# Designing an antibody against probable cold shock protein A

The target is probable cold shock protein A, from a family of small nucleic-acid-binding proteins. The site is an aromatic patch on its strands, bordered by loops bearing charged side chains.

Target sequence: MPQGTVKWFNEEKGFGFITPDDGGKDLFVHFSAITGSTGFRTLQENQRVQFEVQASDRGPQAASVSVI

Starting antibody Fv: VH: QVQLVQSGAEVKKPGASVKVSCKASGYTFTDYFINWMRQAPGQGLEWMGWIFVLFEETKYADKFQGRVTFTLDTSISTAYMELSRLRSDDTAVYYCARDNVKGTTGMEYWGQGTLVTVSS VL: DVVMTQSPLSLPVTLGQPASISCRSSQSLLDNGGNTYLHWYLQKPGQSPQLLIYKTSNRASGVPDRFSGSGSGTDFTLKISRVEAEDVGVYYCMQSSPDLSTFGQGTKLEIK

Co-folded model of the target and the binder:
Amino acid sequence: MPQGTVKWFNEEKGFGFITPDDGGKDLFVHFSAITGSTGFRTLQENQRVQFEVQASDRGPQAASVSVI
Amino acid sequence: QVQLVQSGAEVKKPGASVKVSCKASGYTFTDYFINWMRQAPGQGLEWMGWIFVLFEETKYADKFQGRVTFTLDTSISTAYMELSRLRSDDTAVYYCARDNVKGTTGMEYWGQGTLVTVSS
Amino acid sequence: DVVMTQSPLSLPVTLGQPASISCRSSQSLLDNGGNTYLHWYLQKPGQSPQLLIYKTSNRASGVPDRFSGSGSGTDFTLKISRVEAEDVGVYYCMQSSPDLSTFGQGTKLEIK
Repeated sequence: MPQGTVKWFNEEKGFGFITPDDGGKDLFVHFSAITGSTGFRTLQENQRVQFEVQASDRGPQAASVSVI
Repeated sequence: QVQLVQSGAEVKKPGASVKVSCKASGYTFTDYFINWMRQAPGQGLEWMGWIFVLFEETKYADKFQGRVTFTLDTSISTAYMELSRLRSDDTAVYYCARDNVKGTTGMEYWGQGTLVTVSS
Repeated sequence: DVVMTQSPLSLPVTLGQPASISCRSSQSLLDNGGNTYLHWYLQKPGQSPQLLIYKTSNRASGVPDRFSGSGSGTDFTLKISRVEAEDVGVYYCMQSSPDLSTFGQGTKLEIK
């Protein structure tokens, strides 16, 4: 599973970006793509995450994002 | 100096559309949210939605979904709000405002407002 | 929908006296590690709104320390310790979340 680091996440707006470990472009992450949480769907700057890459109309996005 | 300068007042007939511009200066346009609000004469503020400039991600308030569109021209650091199928109760001053991704979240910088009058 | 209700709607105050404005939400606002996205704005006569307080209690740049914000859950308060003539205008609270943002109806502060 790809891994990366949360660049920033704005919980007020419900989205942010992940910097992939493989040096690819930063990936958009919507709060609805965050998994494994029983509470608020949010991320923190510099958190380590694993994710899948999902195609979208606006290009690749992060999916099934979880903190590791 | 951060500035948001909006287009001038407009008078429209019911059923028409209006497009209000918001030209930004003094900061990196792509790194921020632009919110849109309106204020009917003698009334309170009403949030219409936002756009995140870099990714063109939008959120529209449910009341305006299907009638409002936010667009951008990043080559001139300008955001646009277009409202279609205008009614007389769309008469208001329309504002753009910049919001941060971190830190001072909240709309610290506002445009001067654009009066849109819809009259039959 | 989240409804934000301000009280009072009209607030006449004597210069130099304190003022307090209440803002109540119809639902508990999201609190994520001490981050409740409840903001306060002042619209002075003939001007665009200006940010006073962000995230419940943080003063925006250039806002005098006589302004303070507090609250949690559904109940929020803006206080002015000593009202000055320049404080005249309409005060709005605003909640913000991924789903929607909502302003209160406004509180008109006047010098009596």

H: and L: mark the binder's heavy and light chains, each numbered sequentially; unprefixed residues belong to the target. All structures and outcomes here are computed predictions rather than measurements.

Initially, CDR-H2 covers Trp8, Phe15, Phe17 and Phe28, while CDR-H3 and the light chain surround the loop carrying Glu11, Glu12 and Lys13. Each trial edits the running best, beginning with this design, and only improvements carry forward.

## Trial 1

Problem: With H:Phe33Tyr + L:Leu30Gly + L:Pro98Val, does predicted binding go down?

Solution: Yes, it drops. H:Phe33 originally rests against Lys13 and Phe15, L:Pro98 meets Glu12, Lys13, Gly14 and Phe31, and L:Leu30 has no stable contact. The variant cannot be placed reliably, so contacts cannot identify the cause.

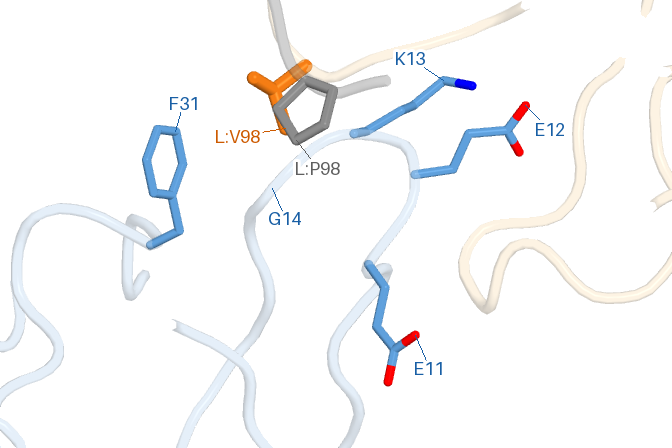
L:Pro98Val near Glu12, Lys13 and Phe31, with the old side chain gray, the new one orange and target residues blue. Each close-up shows one of several predicted models, with close polar atoms joined by dashes; the text goes by what most predictions agree on, which may be fewer bonds.

## Trial 2

Problem: True or false: H:Phe55Arg + L:Pro98His would cost the binder some predicted binding.

Solution: True, much is lost. H:Phe55 lies against Phe17, Phe28 and Arg58, so arginine may sacrifice aromatic packing and bring positive charges together. The new arrangement is uncertain, however, and replacing the proline could also matter.

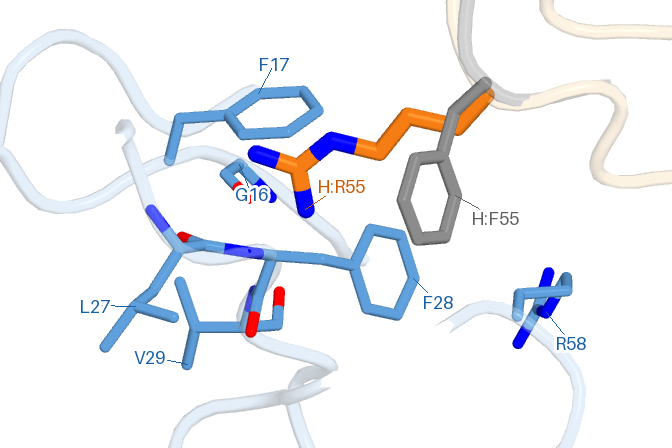
H:Phe55Arg overlaid on the earlier pose, near Phe17, Phe28 and Arg58.

## Trial 3

Problem: Does H:Thr105His + L:Pro98Ser improve predicted recognition of the target?

Solution: No, it worsens greatly. The edits remove a threonine that hydrogen-bonds to Glu12 and a rigid proline seated against the same loop. Either could unsettle the fit, but there is no dependable model of the new contacts.

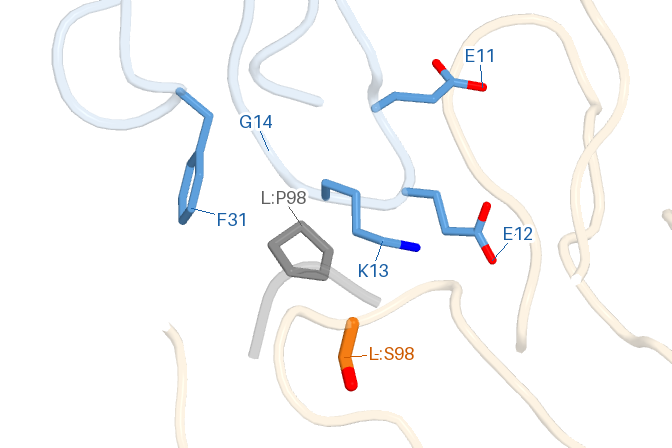
L:Pro98Ser overlaid on the earlier pose, near Glu12, Lys13 and Phe31.

## Trial 4

Problem: If we introduce H:Phe55Trp + H:Asp99Glu + L:Tyr37Arg, does modelled binding fall?

Solution: No, it rises, and these edits carry forward. H:Trp55 keeps Phe17, Phe28 and Arg58 and extends its larger ring to Gly59. H:Glu99 preserves the salt bridge to Lys13, still close to the like-charged Glu12. L:Arg37 gives up tyrosine's contacts with Glu11 but stays against Glu12, where positive charge plausibly helps. The trial does not separate these contributions.

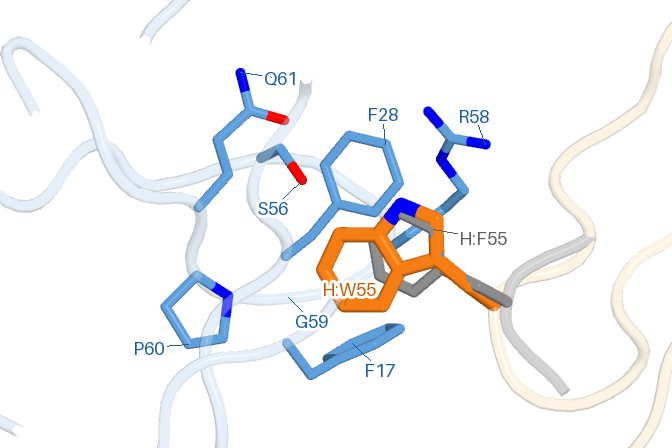
H:Phe55Trp beside Phe17, Phe28, Arg58 and Gly59.

## Trial 5

Problem: True or false: H:Phe52Trp + H:Trp55Asn + L:Asp31Ile would weaken predicted binding.

Solution: True, severely. H:Trp52 adds contact with Phe28, and L:Ile31 replaces an acid near Glu11 with packing. But H:Asn55 exchanges all of tryptophan's packing for a backbone hydrogen bond to Arg58. Losing that broad ring over Phe17 and Phe28 may outweigh the additions.

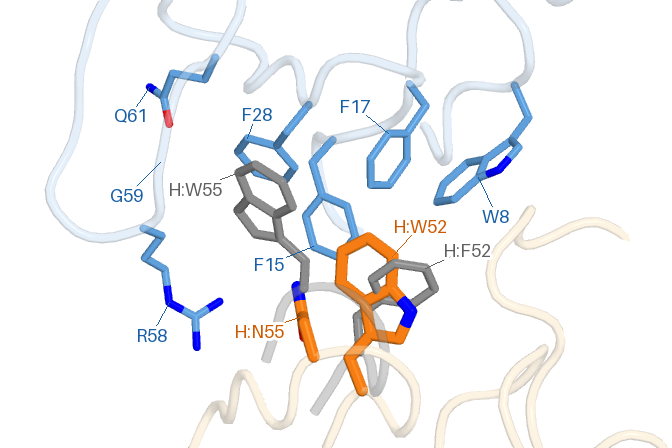
H:Phe52Trp + H:Trp55Asn among Trp8, Phe15, Phe17, Phe28 and Arg58.

## Trial 6

Problem: Does H:Phe52Pro + H:Glu57Leu + L:Gly33Ser confer better modelled recognition?

Solution: No, it becomes far worse. H:Pro52 loses phenylalanine's hold on Trp8, Phe15 and Phe17. H:Leu57 touches Phe15 and Phe28 but cannot form the salt bridge to Arg58, while L:Ser33 gains a hydrogen bond to Glu11. The missing ring at the centre of the aromatic patch is a likely cause.

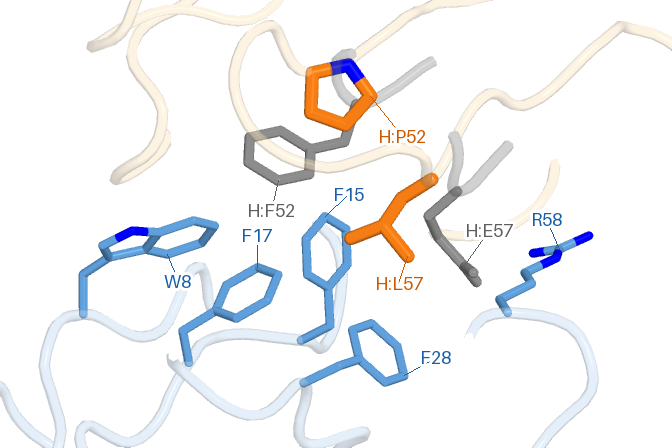
H:Glu57Leu + H:Phe52Pro near Trp8, Phe15, Phe17, Phe28 and Arg58.

## Trial 7

Problem: Does introducing H:Phe33Tyr + H:Trp55Arg lower predicted binding?

Solution: Yes, sharply. Tyrosine adds a hydroxyl to a ring lying against Trp8, Lys13 and Phe15, and arginine replaces the tryptophan covering Phe17 and Phe28. Added polarity may suit these surroundings poorly, although the variant's placement is too uncertain to tell.

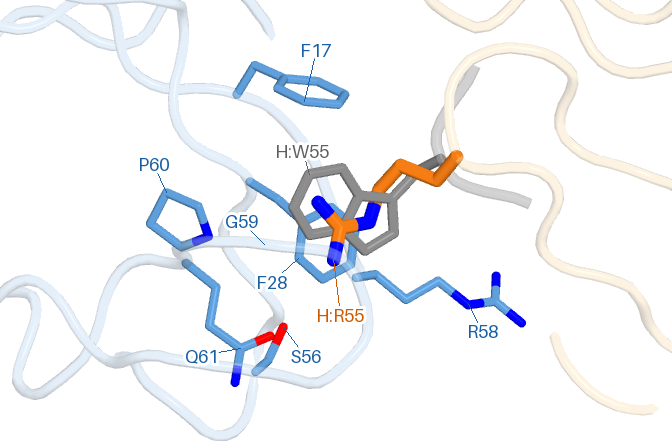
H:Trp55Arg near Phe17, Phe28 and Arg58.

## Trial 8

Problem: True or false: H:Phe33Val + H:Glu56Gly would cost some computed binding.

Solution: False; it gains, and this becomes the running best. H:Val33 keeps Lys13 but leaves Trp8 and Phe15. Meanwhile, H:Phe52 reaches Phe28, H:Val101 reaches Phe15, and L:Asn32 hydrogen-bonds to Thr42. The smaller valine may let its neighbours settle closer. H:Gly56 only grazes Arg58, as glutamate does, but its flexibility could also contribute.

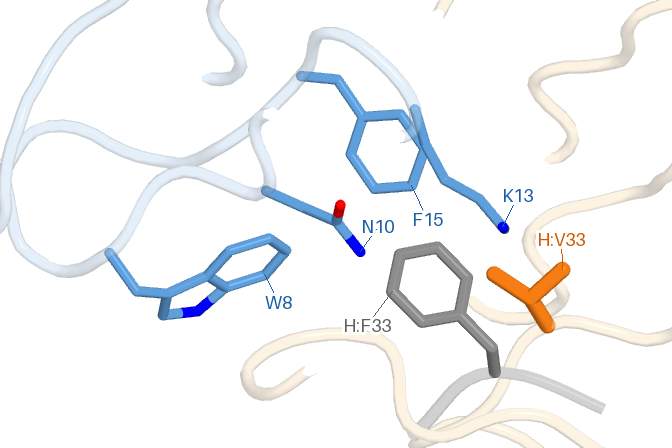
H:Phe33Val near Trp8, Lys13 and Phe15.

## Trial 9

Problem: Is H:Lys102Val + H:Thr104Gln + L:Ser96Lys expected to improve recognition?

Solution: No, predicted recognition worsens greatly. H:Lys102's packing against Trp8 disappears, as does that of H:Thr104 and L:Ser96 against Glu12. The binder shifts, leaving valine brushing Arg41, glutamine brushing Glu11 and the new lysine against Phe40. CDR-H2 also loses contacts with Phe17 and Phe28, suggesting that the disturbance spreads across the interface.

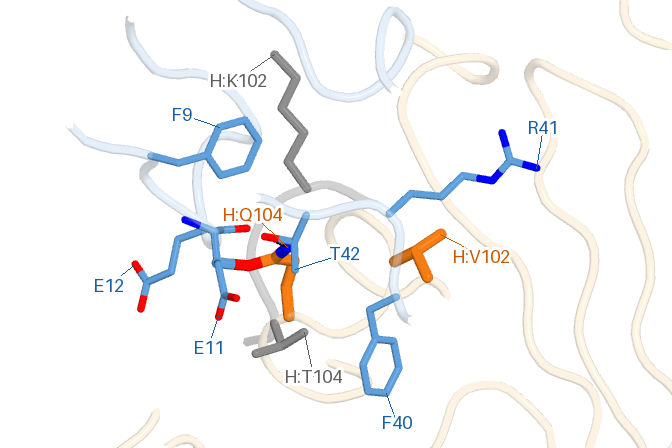
H:Lys102Val + H:Thr104Gln near Glu11, Glu12 and Arg41, with the old binder overlaid on the new pose.

## Trial 10

Problem: With H:Gly106Tyr + L:Asn32Ser, does predicted binding go down?

Solution: Yes, it drops. Neither residue at H:106 makes lasting target contact. L:Ser32 bonds to Glu11, abandoning asparagine's contacts with Phe40 and Thr42. Elsewhere, H:Glu57 trades its Arg58 salt bridge for a hydrogen bond to His30. Serine's shorter reach may matter, though tyrosine could act indirectly.

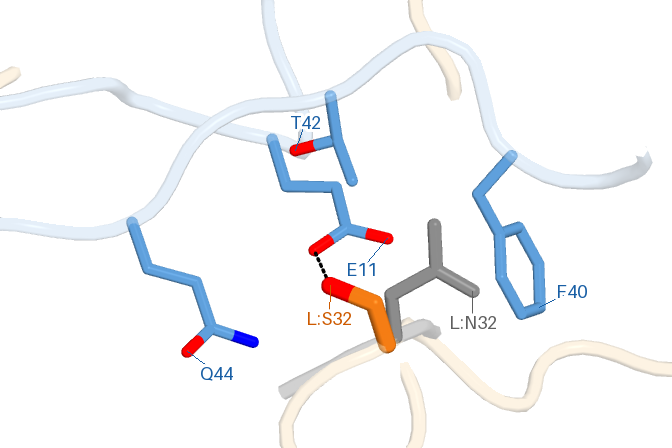
L:Asn32Ser near Glu11, Phe40 and Thr42.

## Trial 11

Problem: True or false: H:Glu57Leu + L:Asp31Leu + L:Ser97Gly would reduce modelled binding.

Solution: False; it improves, and the edits join the running best. H:Leu57 exchanges Phe28 and the Arg58 salt bridge for packing against Phe15 and His30. L:Leu31 stays against Glu11 without aspartate's repelling charge, while L:Gly97, like serine, only skims Glu12. Nonpolar packing and reduced repulsion may together offset L:Pro98's withdrawal from the Glu12 loop.

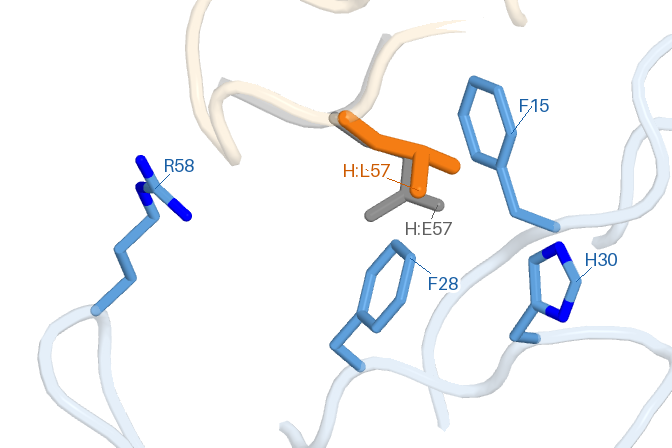
H:Glu57Leu among Phe15, Phe28, His30 and Arg58.

## Trial 12

Problem: Does H:Trp50Tyr + H:Trp55Glu + L:Ser96His improve predicted recognition?

Solution: No, it deteriorates sharply. H:Tyr50 keeps Lys13 but loses Phe15. H:Glu55 stops packing against Arg58 and Gly59 and puts a charge against Phe17 and Phe28, probably a poor match. L:His96 lacks serine's hydrogen bonds to Glu12 and Lys13. Any of these could contribute.

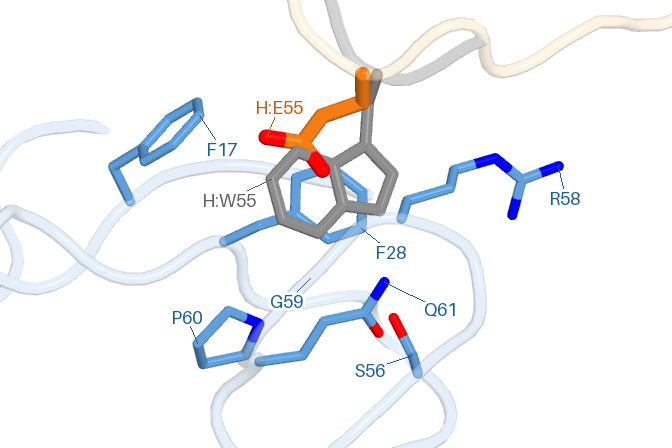
H:Trp55Glu near Phe17, Phe28, Arg58 and Gly59.

## Trial 13

Problem: If we introduce H:Leu57Phe + L:Asn32Arg + L:Gly33Met, does computed binding fall?

Solution: Yes, it falls. H:Phe57 adds Phe28 to leucine's contacts. However, L:Arg32 loses the Phe40 packing and Thr42 hydrogen bond, and L:Met33 loses glycine's backbone bond to Glu11. Long side chains may fit this part of CDR-L1 poorly.

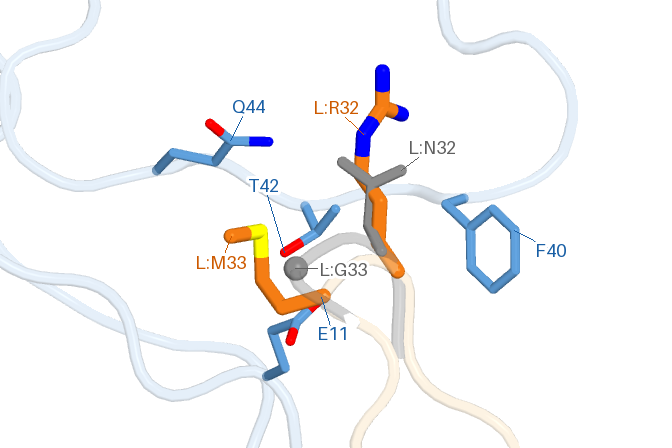
L:Asn32Arg + L:Gly33Met near Glu11, Phe40, Thr42 and Gln44.

## Trial 14

Problem: True or false: H:Trp50Ile + H:Phe52Pro + H:Val101Asn would cost predicted binding.

Solution: True, the loss is large. H:Ile50 no longer reaches Phe15, and H:Pro52 leaves Phe15, Phe17 and Phe28. H:Asn101 retains Phe15 and the backbone bond to Asn10 but loses Trp8. Each edit strips packing from the aromatic patch, which probably explains the result.

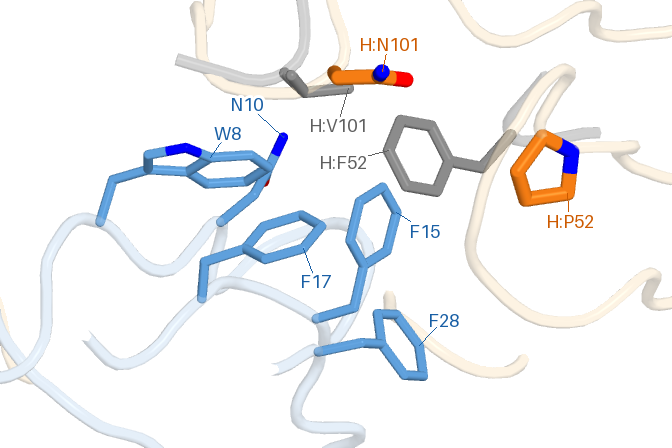
H:Val101Asn + H:Phe52Pro near Trp8, Asn10, Phe15, Phe17 and Phe28.

## Trial 15

Problem: Does H:Thr105Pro + L:Leu31Asp + L:Gly97Ser confer better predicted recognition?

Solution: No; it is about the same, so the running best stands. H:Pro105 touches Glu12 without threonine's hydrogen bond, L:Asp31 restores a like charge near Glu11 while reaching Phe40, and L:Ser97 remains peripheral. L:Pro98 regains Glu12 and Lys13, so gains and losses may cancel.

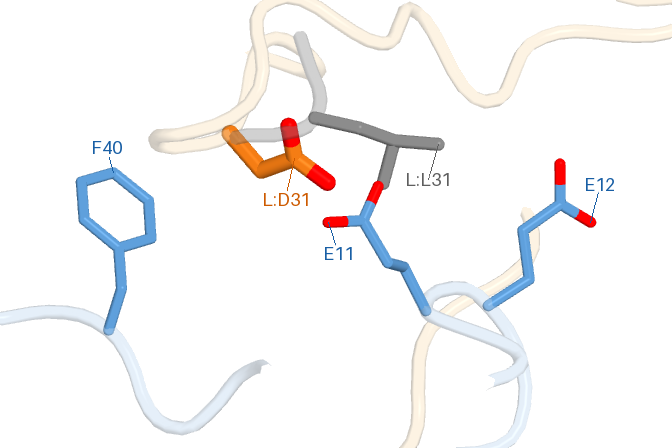
L:Leu31Asp near Glu11, Glu12 and Phe40.

## Trial 16

Problem: With H:Leu54Glu + H:Trp55Arg + L:Pro98Glu, does modelled binding go down?

Solution: Yes, it declines. H:Glu54 gains a backbone bond to Arg58, H:Arg55 bonds to Ser56 and Gln61, and L:Glu98 pairs its backbone with that of Glu12. Yet arginine loses tryptophan's packing with Phe17 and Gly59, and H:Thr105 releases Glu12. The new hydrogen bonds apparently fail to compensate.

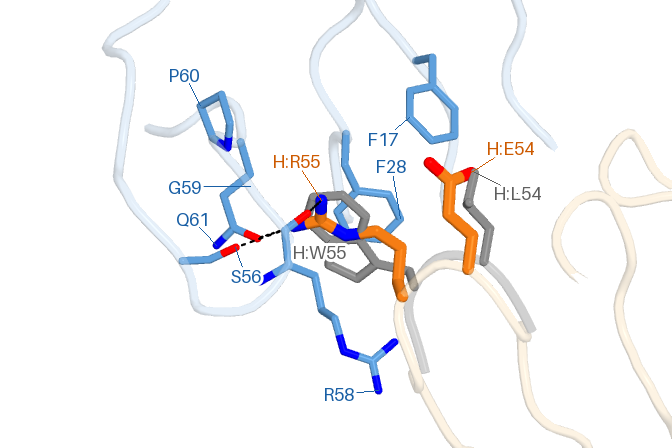
H:Trp55Arg + H:Leu54Glu near Phe17, Phe28, Ser56, Arg58 and Gln61.

## Trial 17

Problem: True or false: H:Lys102Glu + L:Leu31Asp would weaken predicted binding.

Solution: True, it weakens. H:Glu102 keeps the packing against Trp8 and adds a hydrogen bond, while L:Asp31 replaces packing against Glu11 with a nearby like charge. L:Asn32 also loses its bond to Thr42. Extra negative charge may be unwelcome here, though trial 15 shows that L:Asp31 can be tolerated.

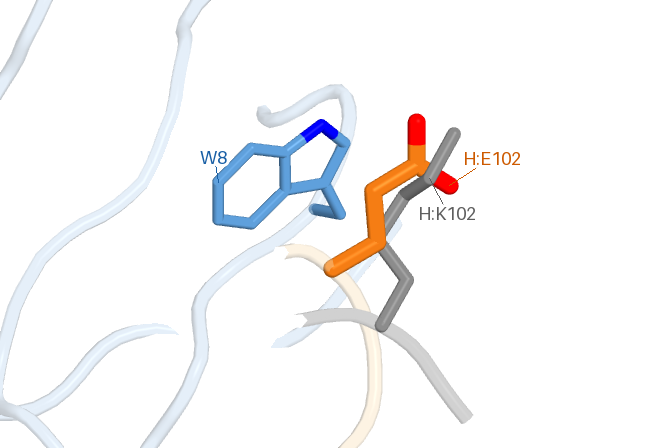
H:Lys102Glu beside Trp8.

## Trial 18

Problem: Does H:Glu99Asp + H:Lys102Glu + L:Leu31Asp improve computed recognition?

Solution: No, it worsens greatly. H:Glu102 again bonds to Trp8, while L:Asp31 has no lasting contact. Only H:Glu99Asp distinguishes this variant from trial 17, so the larger decline points to a preference for glutamate. Both acids bridge to Lys13, so their contacts do not explain it. The shorter one may strain the fit, as H:Trp55 loses Phe17 and H:Thr105 loses its Glu12 hydrogen bond.

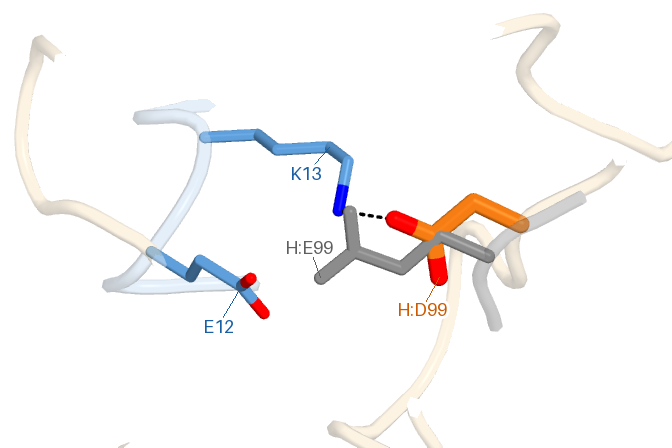
H:Glu99Asp beside Glu12 and Lys13.

## What the target wants

The best design comes from trial 11 and includes the edits of trials 4 and 8. It is predicted to bind far better than the start, with a confidently modelled interface.

Final sequence: VH: QVQLVQSGAEVKKPGASVKVSCKASGYTFTDYVINWMRQAPGQGLEWMGWIFVLWGLTKYADKFQGRVTFTLDTSISTAYMELSRLRSDDTAVYYCARENVKGTTGMEYWGQGTLVTVSS VL: DVVMTQSPLSLPVTLGQPASISCRSSQSLLLNGGNTRLHWYLQKPGQSPQLLIYKTSNRASGVPDRFSGSGSGTDFTLKISRVEAEDVGVYYCMQSGPDLSTFGQGTKLEIK

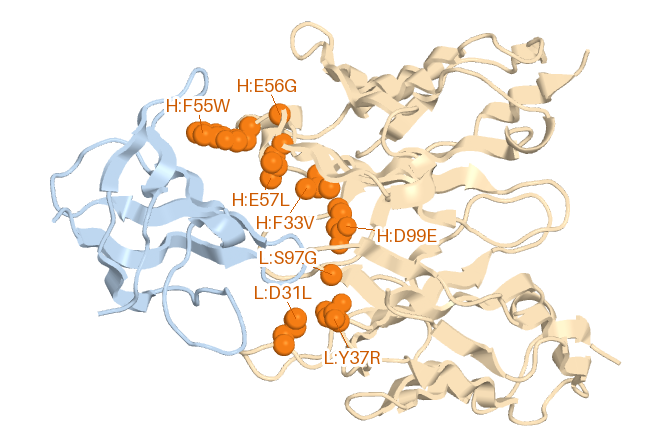
The final complex, with the target pale blue, the binder pale orange and side chains that differ from the start as orange spheres.

The predictions favor broad nonpolar coverage of Trp8, Phe15, Phe17 and Phe28. The aromatic H:Trp50, H:Phe52 and H:Trp55 supply most of it, supported by the smaller H:Val33, H:Leu57 and H:Val101, with H:Lys102 against Trp8.

Around the charged loop, they favor the longer acid H:Glu99 for Lys13, and L:Arg37, L:His39 and the small hydrogen-bonding L:Ser96 for Glu12. L:Leu31, L:Asn32 and L:Gly33 offer uncharged partners for Glu11, with the asparagine also reaching Phe40 and Thr42.

They disfavor proline at H:52, polar or charged replacements at H:55, smaller residues at H:50, bulk at L:96, and added acids at H:102 and L:31 together. Every variant replacing L:Pro98 also fares worse. Because the edits come in groups, most of these individual preferences remain inferences.